The target is the ethyl tert-butyl ether degradation protein EthD, from Pseudomonadota, or possibly one domain of it: MLKQIVLLKRRPGMTMEEFKDYYENVHSKLGEKYMPLARRYFRRYVCPEPNPITRQVEELDFDVVMEIWWDSREDFESTMESIGSGEIHRLFVEDEKKIFDRHSNRVFTVEEKESVMDRSWEGC

The starting binder is a nanobody, numbered sequentially along its chain: QVQLVESGGGLVQPGGSLRLSCAASGFTFSSANMNWYRQVPGQGLEWVTSISYNGRALYADSVKGRFTVSRDNPKSTVSLQMNSLKPEDTGVYYCMALDLDDDLEVHWGQGTQVTVSS

This is the structural model for those sequences.
Amino acid sequence: MLKQIVLLKRRPGMTMEEFKDYYENVHSKLGEKYMPLARRYFRRYVCPEPNPITRQVEELDFDVVMEIWWDSREDFESTMESIGSGEIHRLFVEDEKKIFDRHSNRVFTVEEKESVMDRSWEGC
Amino acid sequence: QVQLVESGGGLVQPGGSLRLSCAASGFTFSSANMNWYRQVPGQGLEWVTSISYNGRALYADSVKGRFTVSRDNPKSTVSLQMNSLKPEDTGVYYCMALDLDDDLEVHWGQGTQVTVSS
């Protein structure tokens, strides 16, 4: 499973309510339509927590951790190529400009290491 | 056969107002995200405003507070009220529909000229 992560910031001057409404009702539909090989497609809206050093809730450089799961790197790369040119690319770019501060976007994939957590300990 | 027909353009002095209208046919208007774009002389195509199928609007920073977009689903029309017009608002205004219920097809109108000059 390849997990793609994109950190996204709403366009300056936009409220979180306006941003969530457009993203969920309009922009996400482009992803649903033009990324048919995607296994999962998430918009994880950030809920900032107090900084453990300053004890302040700080404005972060992103409002959304967007996540797409792919069965393989081949599926990911073929989809990026498919939506990266022509009319589909133009459609995505123009729609992104309506809601994102596109210069703040950060795109990456992750190497995942998972611990097995054992909470069944009983008087060993 | 999808059609989008813009009207209401014209010549107006700075500080004046115009109301544009876009009449739609040939698709399910109530499921479409409706948009206004403009072609400004010497510049590319610029997004002006959107109104989603649920009636919620977004505006470009350059027009926020001066322009108001609205839709009338029974009449299949979208309107743009433009107040406090500036010479920088001069251009050809296009209506665009993104049909969210089907193949995400994009439809464009033919445009209507807005000229703001003293």

The site is mostly helical. Target residues Asp21, Tyr22, Asn25 and Val26 meet CDR1 and CDR2, while CDR3 reaches Val26, Lys29, Leu30, Lys33 and Tyr34. The nanobody's framework and CDR2 cover target loop residues Arg11 and Met14, and its Asn35 hydrogen-bonds to target Lys98. All structures and effects on binding here are computed, not measured.

We begin in CDR2 with Ser50→Gln and Leu58→Met. The serine grazes target Tyr22 and Lys98, and the leucine rests on target Met14 and Tyr22. The pair ranks far worse, leaving the start as the running best. No reliable pose emerges; glutamine may be too long for its space, but methionine could also be responsible.

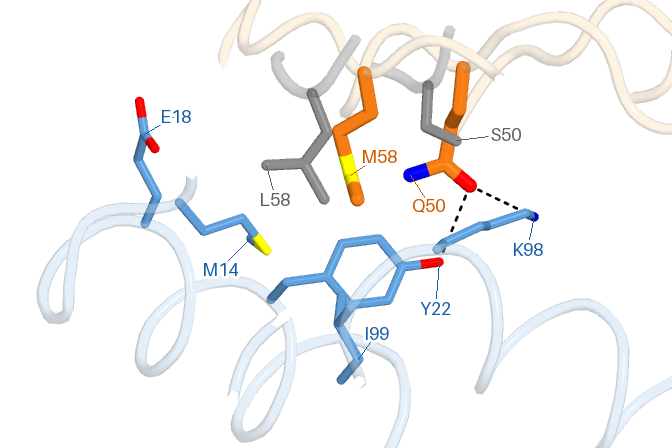
Ser50→Gln and Leu58→Met near target Met14, Tyr22 and Lys98, with old side chains gray, new ones orange and target residues blue. Each close-up shows one of several predicted models, with close polar atoms joined by dashes; the text counts only contacts that most of the models share.

The next step combines Ser52→Leu in CDR2, where serine brushes target Tyr22 and Val26, with Leu104→Ala in CDR3, where leucine lies against target Lys29, Leu30, Lys33 and Tyr34. Computed binding goes down sharply, and both swaps are dropped. The complex cannot be placed with confidence. Alanine would give up a broad nonpolar contact, though leucine at 52 might also fit badly.

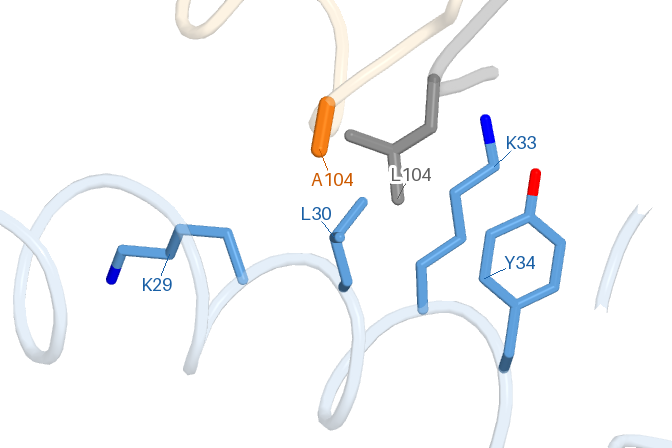
Leu104→Ala beside target Lys29, Leu30, Lys33 and Tyr34.

Ser52→Ile comes with Asn33→Val, at a CDR1 residue that touches target Val26. The modelled interface improves, making this the running best. Val33 keeps that contact, and Ile52 settles against target Asp21 and Tyr22. The binder's Arg56 gains contact with target Glu18, while its Tyr53 loses a hydrogen bond to target Asn25. Compact hydrophobic side chains probably suit the Tyr22–Val26 surface better than polar ones, though neither swap can be credited alone.

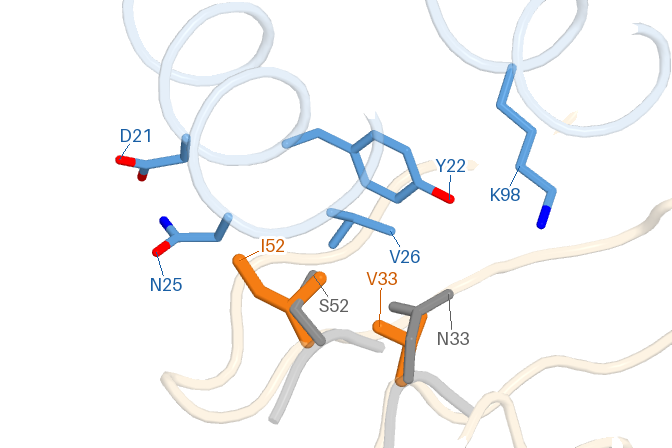
Ser52→Ile and Asn33→Val facing target Asp21, Tyr22 and Val26.

Arg56→Lys changes a CDR2 residue that lies along target Glu17, Glu18 and Asp21 and forms a salt bridge with the last. It is paired with Leu98→Asn in CDR3, where the leucine only skims target Val26. This is a much poorer predicted binder and is discarded. Lys56 makes salt bridges to target Glu17 and Asp21 but leaves Glu18, and Asn98 has no lasting contact. Lost packing may outweigh the charge pairing, or the leucine may have supported CDR3.

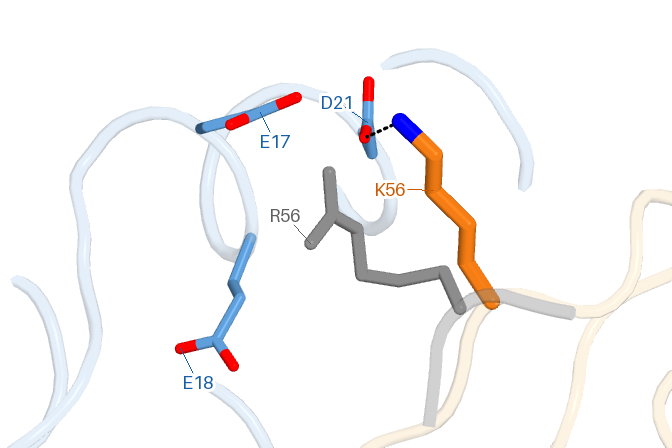
Arg56→Lys beside target Glu17, Glu18 and Asp21.

Val106→Glu alters a CDR3 position with no consistent target contact. The swap is predicted to be neutral and is not kept. The glutamate does form a salt bridge with target Arg90, but such pairs at an exposed edge often barely repay the cost of shedding water.

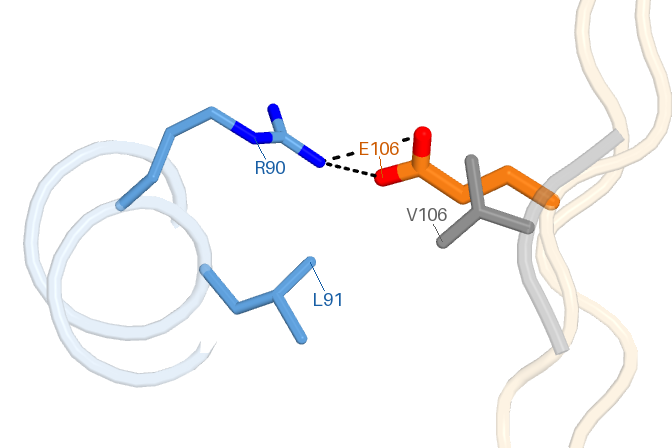
Glu in place of Val106, near target Arg90 and Leu91.

Arg56→Ile revisits the residue on the target's acidic patch, together with Tyr59→Arg in CDR2, whose backbone hydrogen-bonds to target Arg11. The design ranks worse, so the running best stands. Ile56 touches target Glu18 and Asp21 without a salt bridge, and Arg59 keeps the backbone bond. The binder's Leu58 gains contact with target Lys98, but its Lys64 loses a hydrogen bond to the backbone of target Gly13. Isoleucine's shape, or a positive charge near target Arg11, could explain the decline.

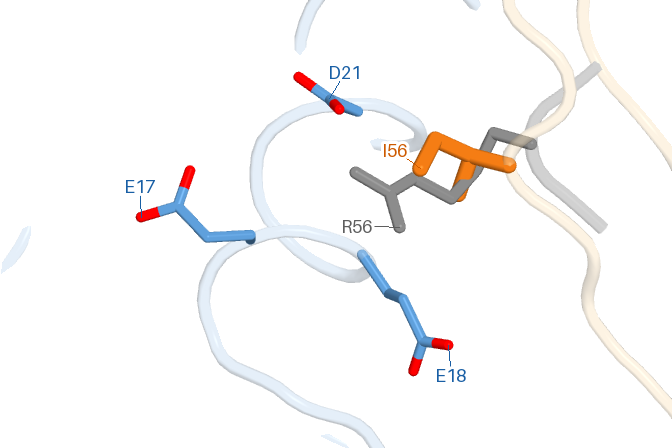
Arg56→Ile against target Glu17, Glu18 and Asp21.

Tyr53→Leu replaces a CDR2 ring that leans on target Asn25. Computed binding hardly moves, and tyrosine stays. Leucine makes no persistent target contact, which suggests that the tyrosine contributes little.

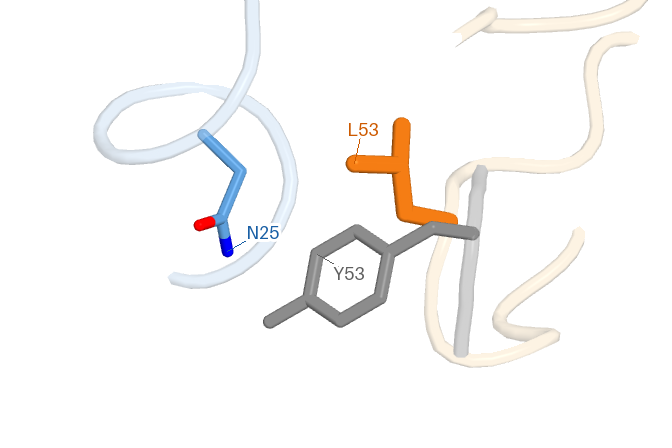
Tyr53→Leu next to target Asn25.

Tyr53→Trp at that same Asn25 contact is joined by Arg56→Leu, again at the salt bridge to target Asp21. The result is a better predicted binder and becomes the running best. Trp53 stays on target Asn25, while Leu56 packs against target Glu18, Asp21 and now Tyr22. The salt bridge is therefore dispensable here, as is the bond from binder Lys64 to target Gly13, which also disappears. Leucine may help by extending the nonpolar cover over Tyr22, which isoleucine did not reach, but the larger ring could contribute too.

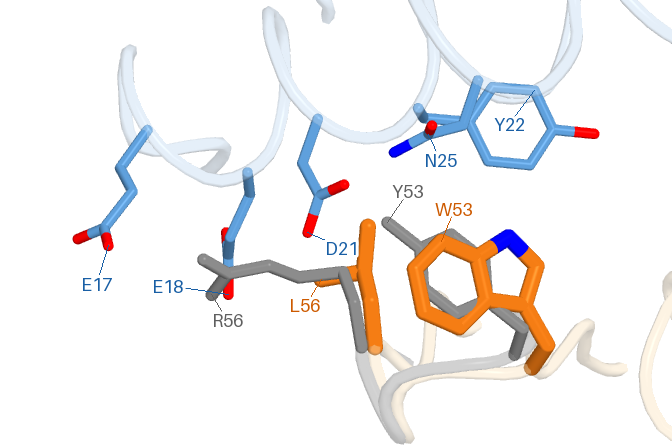
Arg56→Leu and Tyr53→Trp along target Glu18, Asp21, Tyr22 and Asn25.

Ser50→Gly and Leu58→Phe follow. By now the serine hydrogen-bonds to target Lys98, and the leucine still lies on target Met14 and Tyr22. The modelled interface deteriorates badly, and neither swap survives. Gly50 loses its contact, while Phe58 keeps leucine's partners. Binder Trp53 gains target Val26, but binder Trp47, Asn54 and Leu56 lose their contacts with target Arg11, Asp21 and Tyr22, respectively. The missing hydroxyl or the bulkier ring may shift how CDR2 sits.

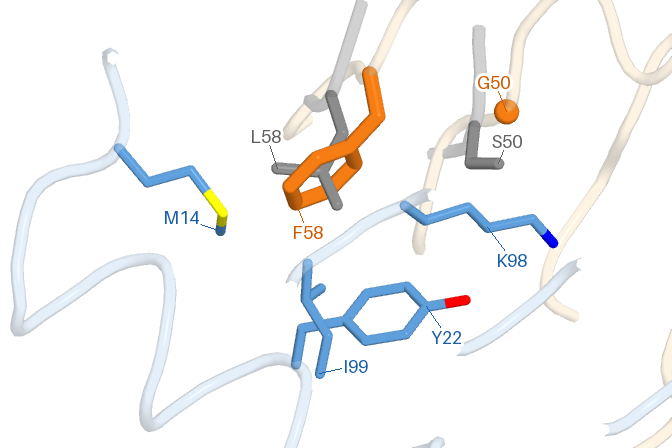
Leu58→Phe and Ser50→Gly near target Met14, Tyr22 and Lys98.

Val33→Ala shortens the residue on target Val26, and Ser50→Arg replaces the hydrogen-bond partner of target Lys98. Together they are predicted to be strongly deleterious and are set aside. There is no trustworthy pose to inspect. Arginine would bring bulk and like charge up to the lysine, while alanine would cover less of the valine.

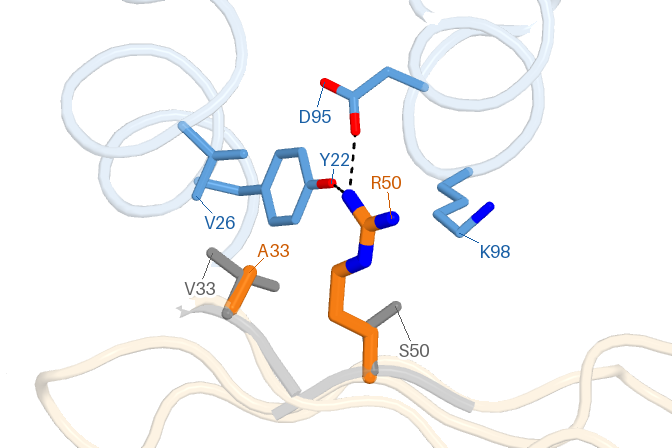
Ser50→Arg and Val33→Ala near target Tyr22, Val26 and Lys98.

Asn35→Glu changes CDR1's hydrogen bond partner for target Lys98. Alongside it, Asp103→Glu lengthens a CDR3 residue that holds target Lys33 through packing, a salt bridge and a backbone hydrogen bond. The design ranks about level, leaving the running best unchanged. Glu35 forms a salt bridge with target Lys98, which gains a hydrogen bond from binder Tyr37 and loses the one from binder Ser50. Glu103 retains only the backbone bond. Gains and losses plausibly cancel.

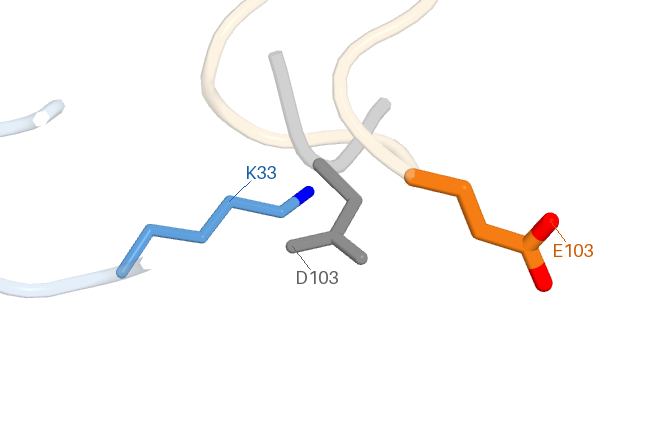
Asp103→Glu beside target Lys33.

Val33→Phe is tested alone, at the contact with target Val26. Computed binding falls steeply, so valine remains. The ring touches both Tyr22 and Val26 of the target, and the contacts alone do not explain the drop. Crowding is a reasonable guess.

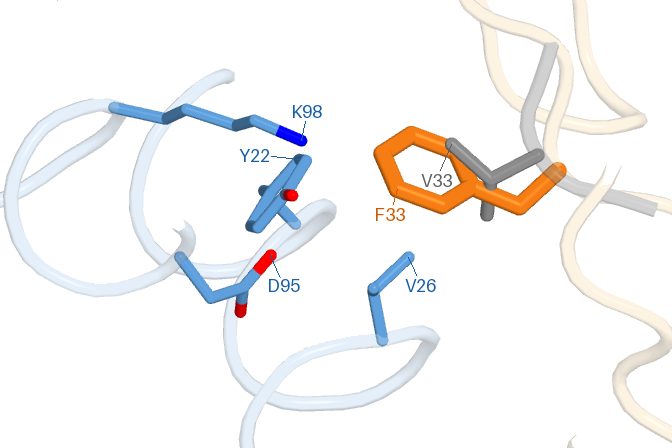
Val33→Phe facing target Tyr22 and Val26.

Ile52→Trp enlarges the side chain resting on target Tyr22. It ranks far worse and is rejected. No dependable pose is found, probably because an indole cannot fit where isoleucine lies against the helix.

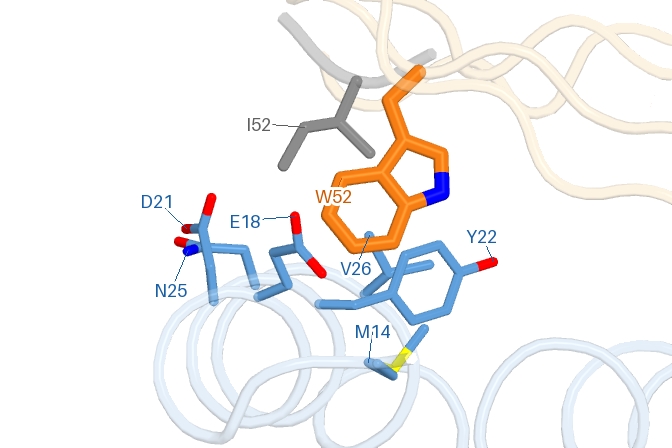
Ile52→Trp among target Asp21, Tyr22, Asn25 and Val26.

Ser50→Tyr, at the bond to target Lys98, is combined with Leu100→Asn in CDR3, where leucine currently touches target Lys29. The outcome is a far poorer predicted binder, and the running best holds. Again the placement is uncertain. Tyrosine may overfill the serine's space, although losing leucine's nonpolar surface could matter as well.

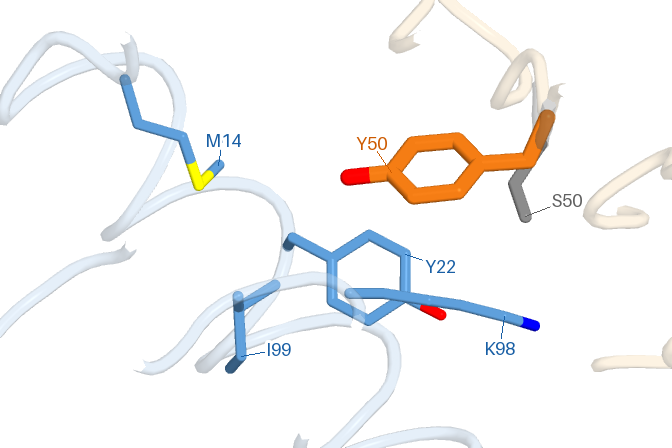
Ser50→Tyr near target Met14, Tyr22 and Lys98.

Ile52→Val trims the residue on target Tyr22, while Tyr59→Glu changes the one whose backbone binds target Arg11. The modelled interface is essentially no better or worse, and neither is adopted. Val52 touches target Tyr22 and Val26; binder Trp53 also reaches Val26, while binder Leu58 leaves target Met14. Glu59 preserves the backbone bond, as expected for an interaction that needs no particular side chain. Valine apparently fills much the same role as isoleucine.

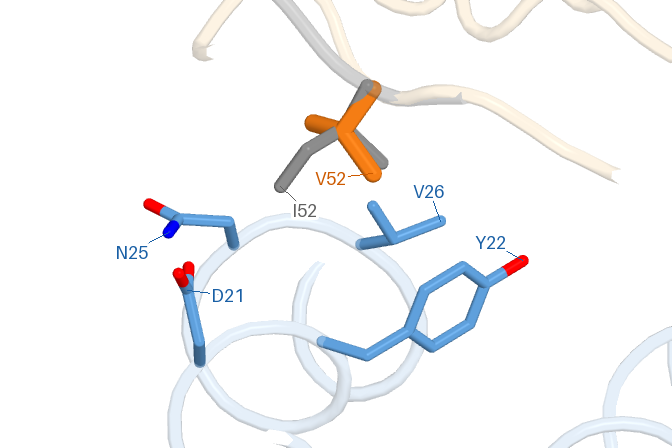
Ile52→Val beside target Tyr22, Asn25 and Val26.

Leu104→Ile reshapes the CDR3 residue now lying on target Lys29, Leu30 and Lys33. Computed binding goes up, and this becomes the running best. Ile104 keeps Leu30 and Lys33 and trades Lys29 for target Tyr34. Elsewhere, binder Ile52 meets target Asn25, binder Leu100 touches target Val26, and binder Lys64 regains its bond to target Gly13. With size unchanged, branching nearer the backbone probably gives a closer fit.

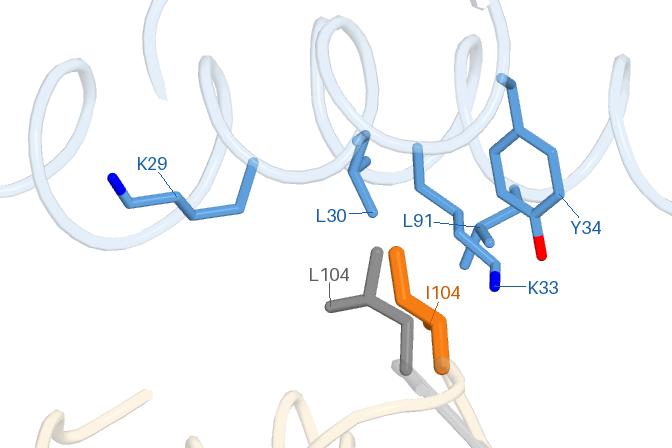
Leu104→Ile against target Lys29, Leu30, Lys33 and Tyr34.

That design is the best overall. It carries Asn33→Val, Ser52→Ile, Tyr53→Trp, Arg56→Leu and Leu104→Ile, ranks far better than the start and has a confidently predicted interface: QVQLVESGGGLVQPGGSLRLSCAASGFTFSSAVMNWYRQVPGQGLEWVTSIIWNGLALYADSVKGRFTVSRDNPKSTVSLQMNSLKPEDTGVYYCMALDLDDDIEVHWGQGTQVTVSS

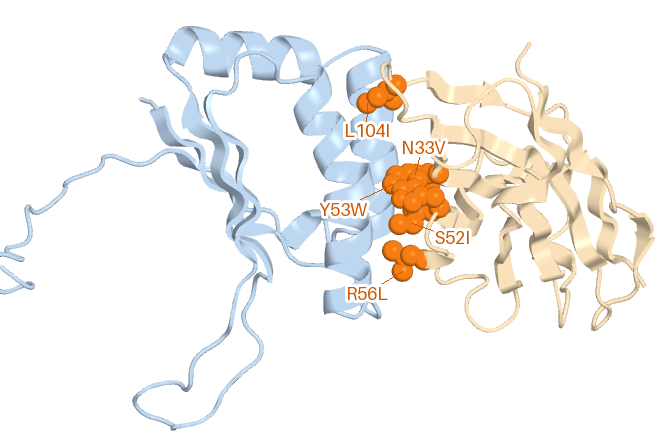
The final complex, with the target pale blue, the binder pale orange and side chains that differ from the start as orange spheres.

Against this target, the predictions favor closely fitted aliphatic side chains along the helical face. On the binder, that means valine at 33 against target Val26, isoleucine or valine at 52 and leucines at 56 and 58 around target Tyr22, and isoleucine at 104 against target Leu30, Lys33 and Tyr34. Tryptophan at 53 is compatible with target Asn25, though its own contribution is unresolved.

The favored design also keeps its polar anchors: binder Asn35 and Ser50 to target Lys98, Asn54 to target Asp21, Asp103 to target Lys33, and Asp61 and the backbone of 59 to target Arg11. Adding salt bridges brings no predicted gain in these steps. The clearest things to avoid are large aromatics at binder positions 33 and 52. Ser50 is also best left alone, since every design replacing it ranks far worse, although each carries a second swap.